# Fitting a minibinder to a Chloroflexota sigma factor

How does a small helical protein hold on to a surface where greasy and charged side chains lie close together? It must bury nonpolar groups snugly without stranding polar ones away from water. The target here is a Sigma-70 family RNA polymerase sigma factor from Chloroflexota, possibly a single domain of it, and the binder has 67 residues. All structures and outcomes are computed, so experiments might tell a different story.

Target sequence: MTTSTPENASPVQLNLRNSEAFQVLYAQRYLAVYRFIYGLHGGPSEDVEDLTAETFVRAWKARRRFRGTERAALGWLMKIARNLVIDSHRRTQNHGVPQDIAILDLPASDPDPEAQAQFREQAQILWDLLNALPDQQREILVLRYMLGWRVQEIADYLEMKENTVSVYIRRALQNLRQNWPENDEKRS

Starting binder: MEEIKKLAKKEIKLLEEYEDKEEFKDFVKAIKKIIELIKSSGDIESIIYLSYLRLMVLIYKDILKMN

Predicted starting complex, target first:
């Protein structure tokens, strides 16, 4: 049961030298980190699970150096995760096109194959366009739209002004709109 | 897992904004069926699928709103 305390008034500092406090952080943030990594990496799920586990292993090893609140701890985890995904992409680019297809697979039983096919086609188009964006723009869209972060939260995390984040989002969306296949006919 | 069910409810509510738009009607119907399967299974791969659905729907919505 959560108690409604004004967030602005009580910045509680975490003591991650305490292993129980780290276990609480792990339990609270595992799913957010997993979704973040999947959004940046694209799958398959086994690779994302490994990167998520490695994120928390590295956070554990560095926990004594962490200073901050619970909100800061999430950003700290996301920075570790981002770096691991970047390193993973450099190591696995020799393997072909693994992430596009894995992210589009639906559960085994599908009651509506026509809807699945339409969804998969649109999802593939979007992922191709997202993969063409610079890493930072892709990260901003994942935080904003997949994880639901507010522009202010993204700005704090990236150490940017809110206006700068908003401009990056708008430019990324304009890029997606201009390159979306159905827009080719509107250019004629 | 209870977190998965909460996320699934949240995604269904977001899709309700699109139900009255003819171009999205069949898409929304299919997604709701998939979300109900995910709620009954509860596996973590299903939550990832929901997360990508959210990403795609909201980005597509914002792209459409730019005109």
């Amino acid at each position: 049961m959560t108690t409604s305390t004004p967030e602005n008034a009580s910045p509680v500092q975490l003591n991650l030298r305490n292993s129980e406090a780290f276990q609480v952080l792990y339990a609270q943030r595992y799913l957010a980190v997993y979704r973040f990594i999947y959004g940046l990496h694209g799958g398959p799920s086994e690779d994302v699970e490994d990167l998520t586990a490695e994120t928390f292993v590295r956070a554990w090893k560095a926990r004594r150096r962490f200073r901050g609140t619970e909100r800061a701890a999430l950003g700290w985890l996301m920075k570790i995760a981002r770096n691991l995904v970047i390193d993973s992409h450099r190591r696995t680019q020799n393997h072909g096109v693994p992430q596009d297809i894995a992210i589009l697979d639906l559960p085994a039983s599908d009651p509506d194959p026509e809807a699945q096919a339409q969804f998969r086609e649109q999802a593939q188009i979007l992922w191709d366009l997202l993969n063409a964006l610079p890493d930072q723009q892709r990260e901003i869209l994942v935080l904003r739209y997949m994880l639901g972060w507010r522009v202010q939260e993204i700005a704090d995390y990236l150490e940017m002004k809110e206006n700068t984040v908003s401009v990056y989002i708008r430019r990324a969306l304009q890029n997606l709109r201009q390159n979306w296949p159905e827009n080719d006919e509107k250019r004629s | 897992m209870e977190e998965i069910k909460k996320l699934a409810k949240k995604e269904i509510k977001l899709l309700e904004e699109y139900e009255d738009k003819e171009e999205f009607k069949d898409f929304v119907k299919a997604i709701k069926k998939i979300i109900e399967l995910i709620k009954s299974s509860g596996d973590i791969e299903s939550i990832i699928y929901l997360s990508y659905l959210r990403l795609m729907v909201l980005i597509y919505k914002d792209i459409l709103k730019m005109n």

The starting binder has no reliably placed complex with the target. Each candidate carries one substitution in the binder and is compared with the parent sequence, meaning the best design so far.

## 1. What does isoleucine 63 to phenylalanine do?

It is predicted to be deleterious. An aromatic ring replaces a branched side chain in the binder's third helix, but neither version docks convincingly, so contacts cannot explain the result.

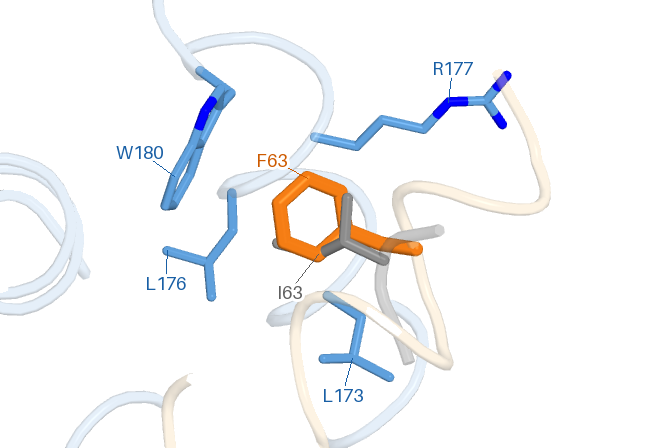
Isoleucine 63 to phenylalanine, with the old side chain gray, the new one orange, and target Leu173, Leu176, Arg177 and Trp180 blue. Only one of the repeated predictions is pictured each time, with dashes for its possible hydrogen bonds; some don't hold up in repeat predictions, and the text doesn't count them.

## 2. How does leucine 53 to proline fare?

This candidate ranks lower, again without a dependable pose. Proline lacks the amide hydrogen that helical hydrogen bonding needs, so it may disrupt the third helix.

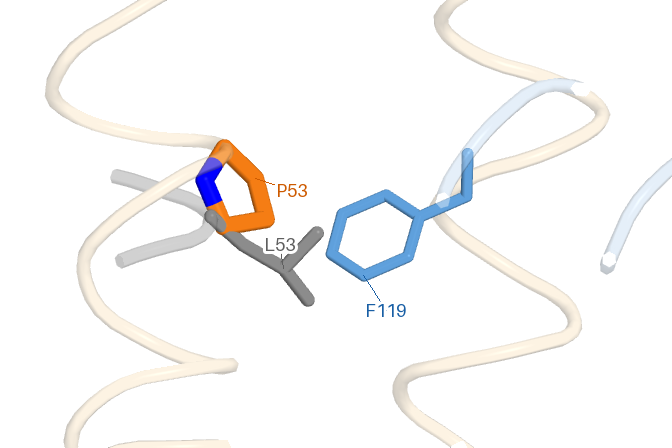
Leucine 53 to proline, shown with target Phe119.

## 3. What follows from tyrosine 52 to leucine?

The substitution is predicted to impair binding. It removes a ring and a hydroxyl from the third helix, but with the placement still uncertain, no particular contact can be blamed.

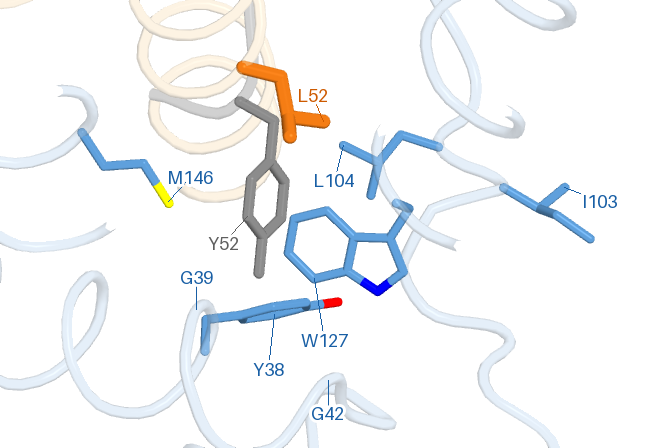
Tyrosine 52 to leucine, with target residues including Tyr38, Ile103, Trp127 and Met146.

## 4. Does isoleucine 44 to serine matter?

It is predicted to be neutral, and the parent sequence stays. A small polar group replaces a greasy one in the third helix, but a tie between two undocked designs says little about this position.

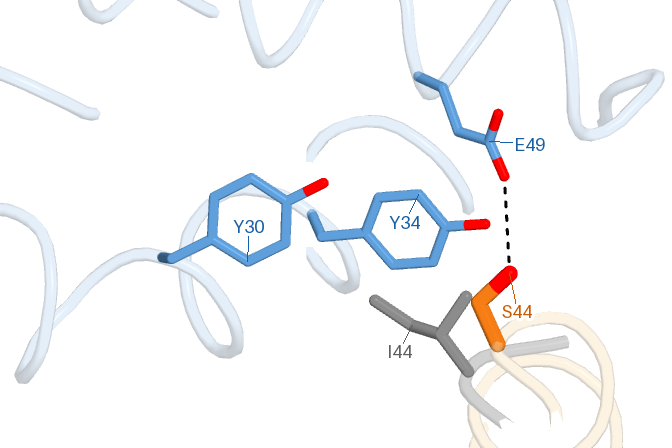
Isoleucine 44 to serine, alongside target Tyr30, Tyr34 and Glu49.

## 5. What comes of leucine 55 to asparagine?

Binding is predicted to weaken. Asparagine puts a short polar amide on the third helix in place of a hydrocarbon, and there is still no trustworthy pose to interpret.

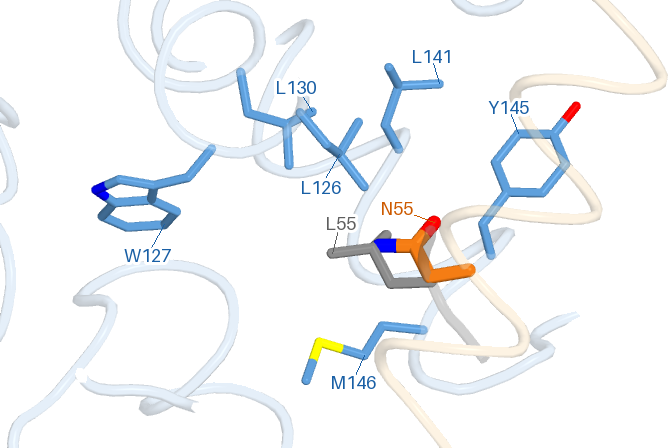
Leucine 55 to asparagine, with target residues including Leu126, Leu130, Tyr145 and Met146.

## 6. What comes of leucine 55 to methionine?

This candidate is predicted to bind far more tightly and becomes the parent sequence. A well-defined complex appears, with binder Met55 nestled against target Leu126, Leu130, Val142, Tyr145 and Met146. Methionine is nonpolar like leucine, but longer, unbranched and more flexible, which probably lets it follow the contours of this hydrophobic pocket.

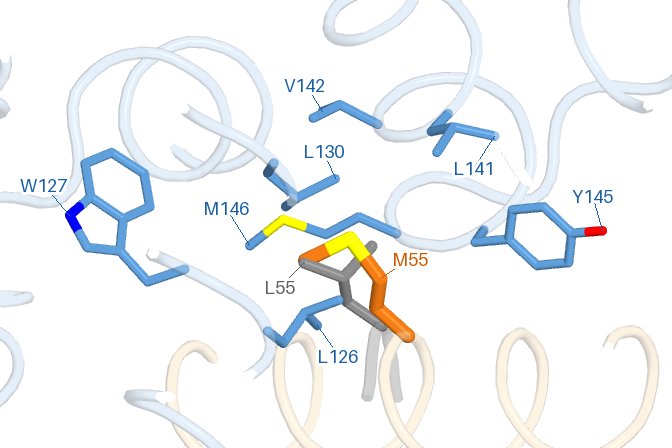
Leucine 55 to methionine, with target residues including Leu126, Leu130, Val142, Tyr145 and Met146.

## 7. How does isoleucine 38 to valine fare?

It is predicted to be beneficial, and Val38 is carried forward alongside Met55. Neither side chain at this second-helix position makes lasting contact with the target.

The changes lie elsewhere. Binder Tyr52 gives up its packing and hydrogen bond with target Tyr38 and settles against Ala123 and Leu126. Binder Lys29 gains packing with target Gln118, while binder Tyr49 leaves target Leu104. Trimming one carbon may let the binder's helices sit differently, though that link is an inference.

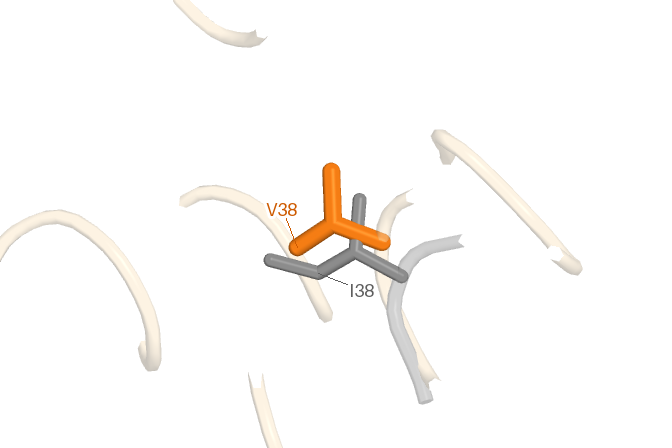
Isoleucine 38 to valine, with no target residue near enough to draw.

## 8. What does isoleucine 63 to phenylalanine do in this background?

It is predicted to be strongly deleterious. Binder Ile63 lies against target Leu176, Arg177 and Trp180. Phe63 keeps the first two and adds a backbone hydrogen bond to Arg177, but loses Trp180.

Despite new packing elsewhere, the backbone of binder Lys25, Asp26 and Val28 stops hydrogen bonding to target Gln118. The rigid ring may fit poorly enough to disturb distant contacts. Phenylalanine has now ranked below isoleucine in both backgrounds.

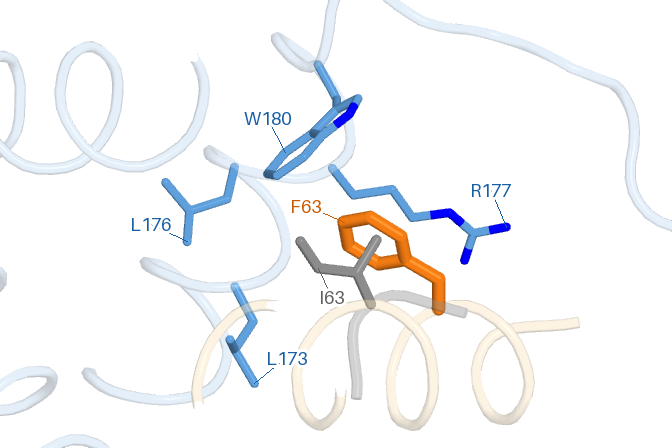
Isoleucine 63 to phenylalanine, beside target Leu173, Leu176, Arg177 and Trp180.

## 9. What follows from tyrosine 49 to isoleucine?

The candidate ranks far lower. From the third helix, binder Tyr49 spans target Ile103, Asp105, Leu106, Pro107 and Phe119, and hydrogen bonds to the Asp105 backbone. Ile49 reaches only Phe119, and binder Lys33 also loses its hydrogen bond to target Asp110. This target loop seems to need tyrosine's broad ring and polar tip more than greasiness alone.

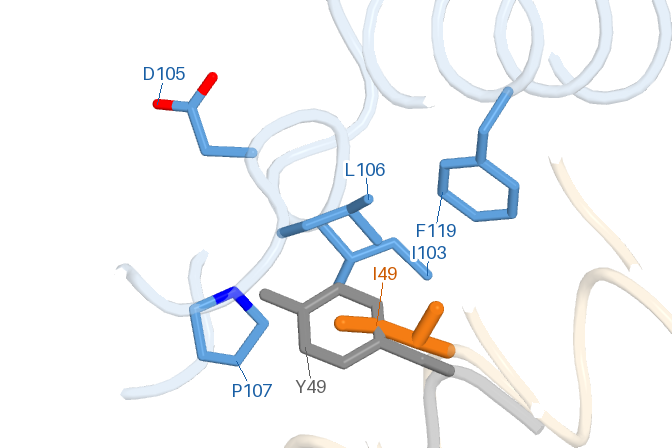
Tyrosine 49 to isoleucine, with target Ile103, Asp105, Leu106, Pro107 and Phe119.

## 10. How does serine 51 to aspartate fare?

Binding is predicted to weaken sharply. Binder Ser51, in the third helix, hydrogen bonds to target Arg35 and touches Met146. Asp51 keeps both neighbours and forms a salt bridge with Arg35, but binder Leu7 loses that arginine, and binder Lys25 and Asp26 release target Gln118. Pulling a carboxylate out of water beside Met146 may cost more than the ion pair repays.

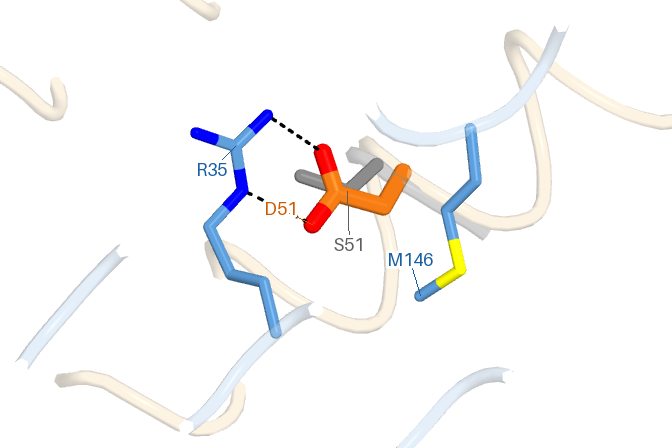
Serine 51 to aspartate, with target Arg35 and Met146.

## 11. Does asparagine 67 to serine matter?

It is predicted to be neutral and is not kept. Either side chain at the binder's C-terminal tip only grazes target Arg177, so there is probably little to gain or lose.

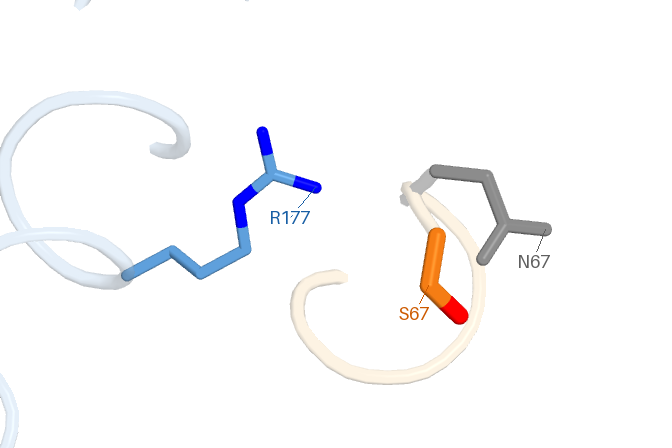
Asparagine 67 to serine, near target Arg177.

## 12. What does isoleucine 34 to lysine do?

This candidate is predicted to bind much more weakly. Binder Ile34, in the second helix, rests on target Leu106 and Phe119, whereas Lys34 merely brushes Gln116.

The whole pose shifts. A new salt bridge joins binder Glu11 to target Arg35, but binder Lys25 and Asp26 leave target Gln118, and binder Phe27 leaves target Gln122. The nonpolar patch probably cannot accommodate a charge.

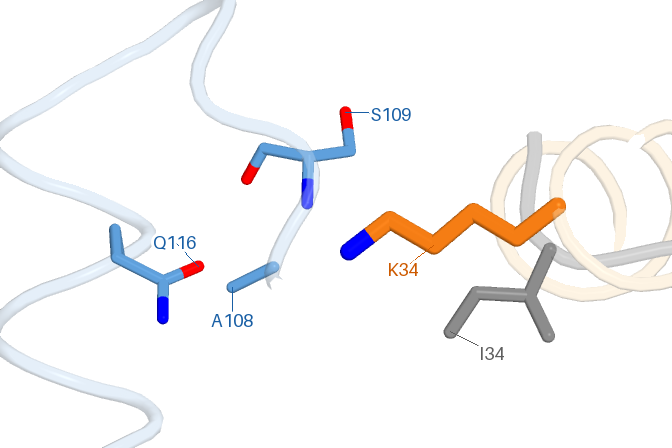
Isoleucine 34 to lysine, with the old binder laid onto the new pose and target Ala108, Ser109 and Gln116 drawn.

## 13. What comes of lysine 29 to arginine?

The ranking is essentially unchanged, so lysine stays. Binder Lys29, in the second helix, forms a salt bridge with target Glu114, while Arg29 pairs with Asp112 instead. Both touch target Glu114 and Ala115 and keep a backbone hydrogen bond to Gln118. This acidic stretch appears to accept either positive side chain.

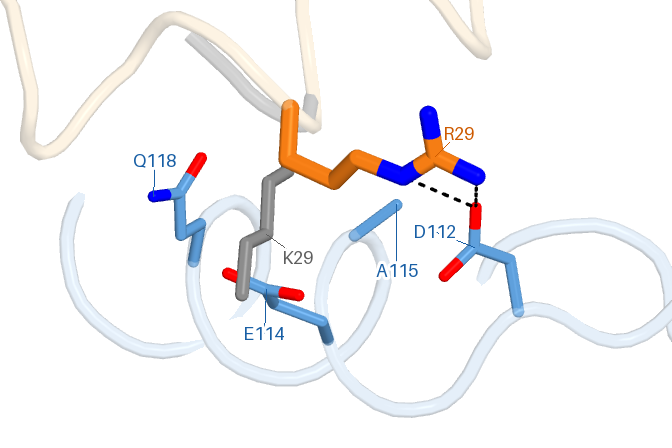
Lysine 29 to arginine, with target Asp112, Glu114, Ala115 and Gln118.

## 14. What follows from methionine 55 to glutamine?

The substitution is predicted to impair binding greatly. Binder Gln55 still meets target Leu126, Tyr145 and Met146, but loses Leu130 and Val142. The hydrogen bonds from binder Lys25, Asp26 and Val28 to target Gln118 also go. Glutamine is about as long as methionine, so its polar amide is the likely mismatch.

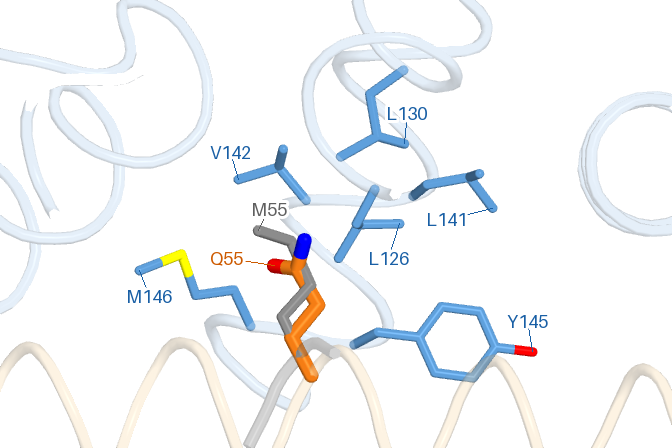
Methionine 55 to glutamine, among target Leu126, Leu130, Leu141, Val142, Tyr145 and Met146.

## 15. What does serine 51 to proline do?

It ranks far below the parent sequence. Binder Pro51 touches target Arg35, but lacks serine's hydrogen bond to it and no longer meets Met146. Binder Lys25 and Val28 also release target Gln118, and proline may distort the helix. Taken with aspartate, this suggests a place for a small, uncharged hydrogen-bonding group.

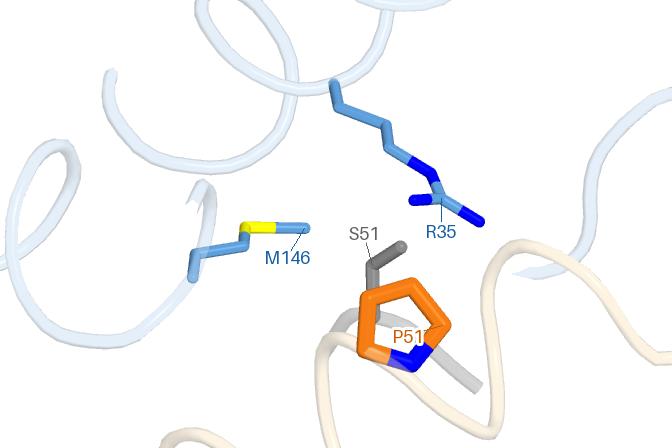
Serine 51 to proline, with target Arg35 and Met146.

## 16. How does methionine 55 to valine fare?

It is predicted to be severely deleterious, and the complex is no longer reliably placed. Valine is nonpolar but short and branched, and probably cannot reach into the target pocket that binder Met55 fills. With leucine, asparagine and glutamine also ranking below methionine, both shape and nonpolar character appear to count.

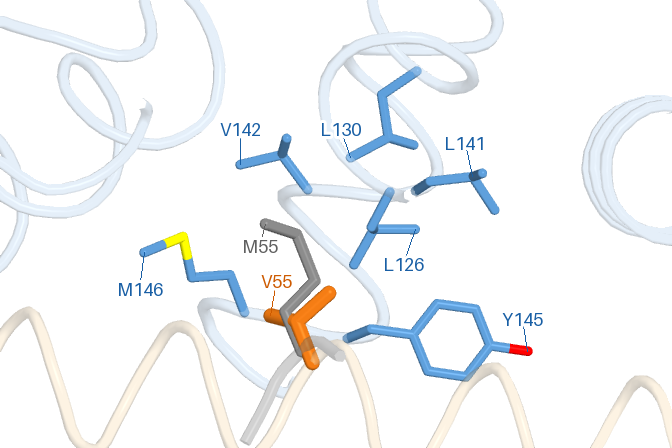
Methionine 55 to valine, among target Leu126, Leu130, Leu141, Val142, Tyr145 and Met146.

## 17. What comes of aspartate 62 to glutamine?

Binding is predicted to become much weaker. Binder Asp62, in the third helix, touches target Tyr145 and hydrogen bonds to it. Gln62 keeps the packing and reaches target Leu173, but loses that hydrogen bond, while binder Lys25, Asp26 and Val28 let go of target Gln118. The short carboxylate may be the better placed partner for the tyrosine hydroxyl.

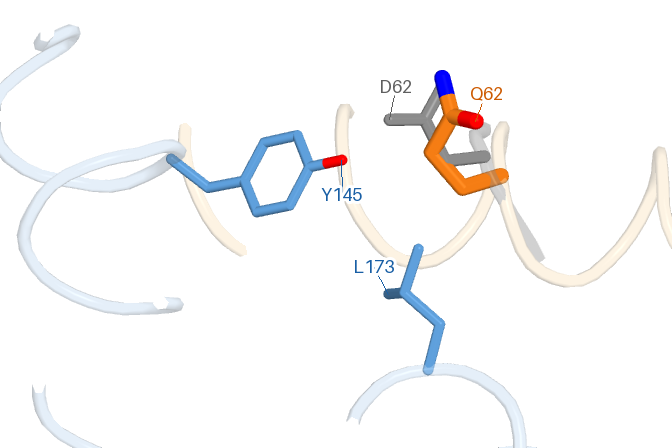
Aspartate 62 to glutamine, with target Tyr145 and Leu173.

## The resulting design

The best design is candidate 7, which combines leucine 55 to methionine with isoleucine 38 to valine. It ranks far above the starting binder and has a confidently predicted interface.

Final binder: MEEIKKLAKKEIKLLEEYEDKEEFKDFVKAIKKIIELVKSSGDIESIIYLSYLRMMVLIYKDILKMN

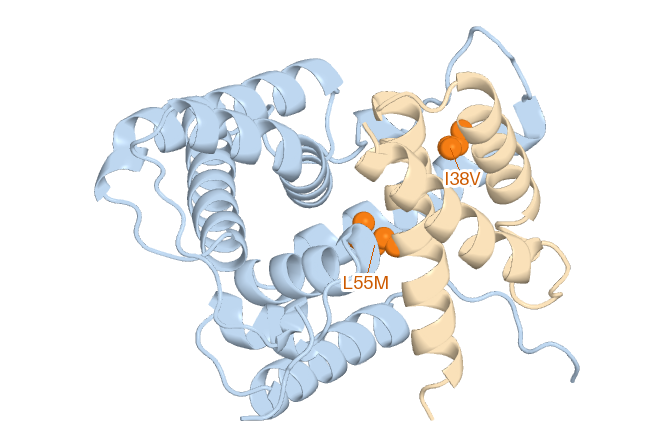
The whole final complex, with the target pale blue, the binder pale orange and the side chains that differ from the start as orange spheres.

## What this target asks of a binder

The predictions favor a long, flexible, nonpolar side chain at binder position 55, filling the pocket of target Leu126, Leu130, Val142, Tyr145 and Met146. Along the same helix, they favor Tyr49 across the target loop from Ile103 to Pro107, and Ile63 against target Leu176 and Trp180. Binder Tyr52 also lies in this interface, though it was varied only before a pose emerged. On the second helix, hydrophobic Ile34 suits target Leu106 and Phe119, and valine outranks isoleucine at position 38, away from the target.

The favored polar contacts are specific: binder Ser51 with target Arg35, and binder Asp62 with target Tyr145. Binder position 29 accepts lysine or arginine, and position 67 accepts asparagine or serine. The binder backbone around positions 25 to 30 hydrogen bonds to target Gln118, and many of the candidates that rank far lower lose part of that grip.

The predictions argue against polar or branched side chains at binder position 55, a charge at 34, aspartate at 51, phenylalanine at 63 and proline within the third helix. A new salt bridge or extra packing is no guarantee of better predicted binding when established contacts are lost.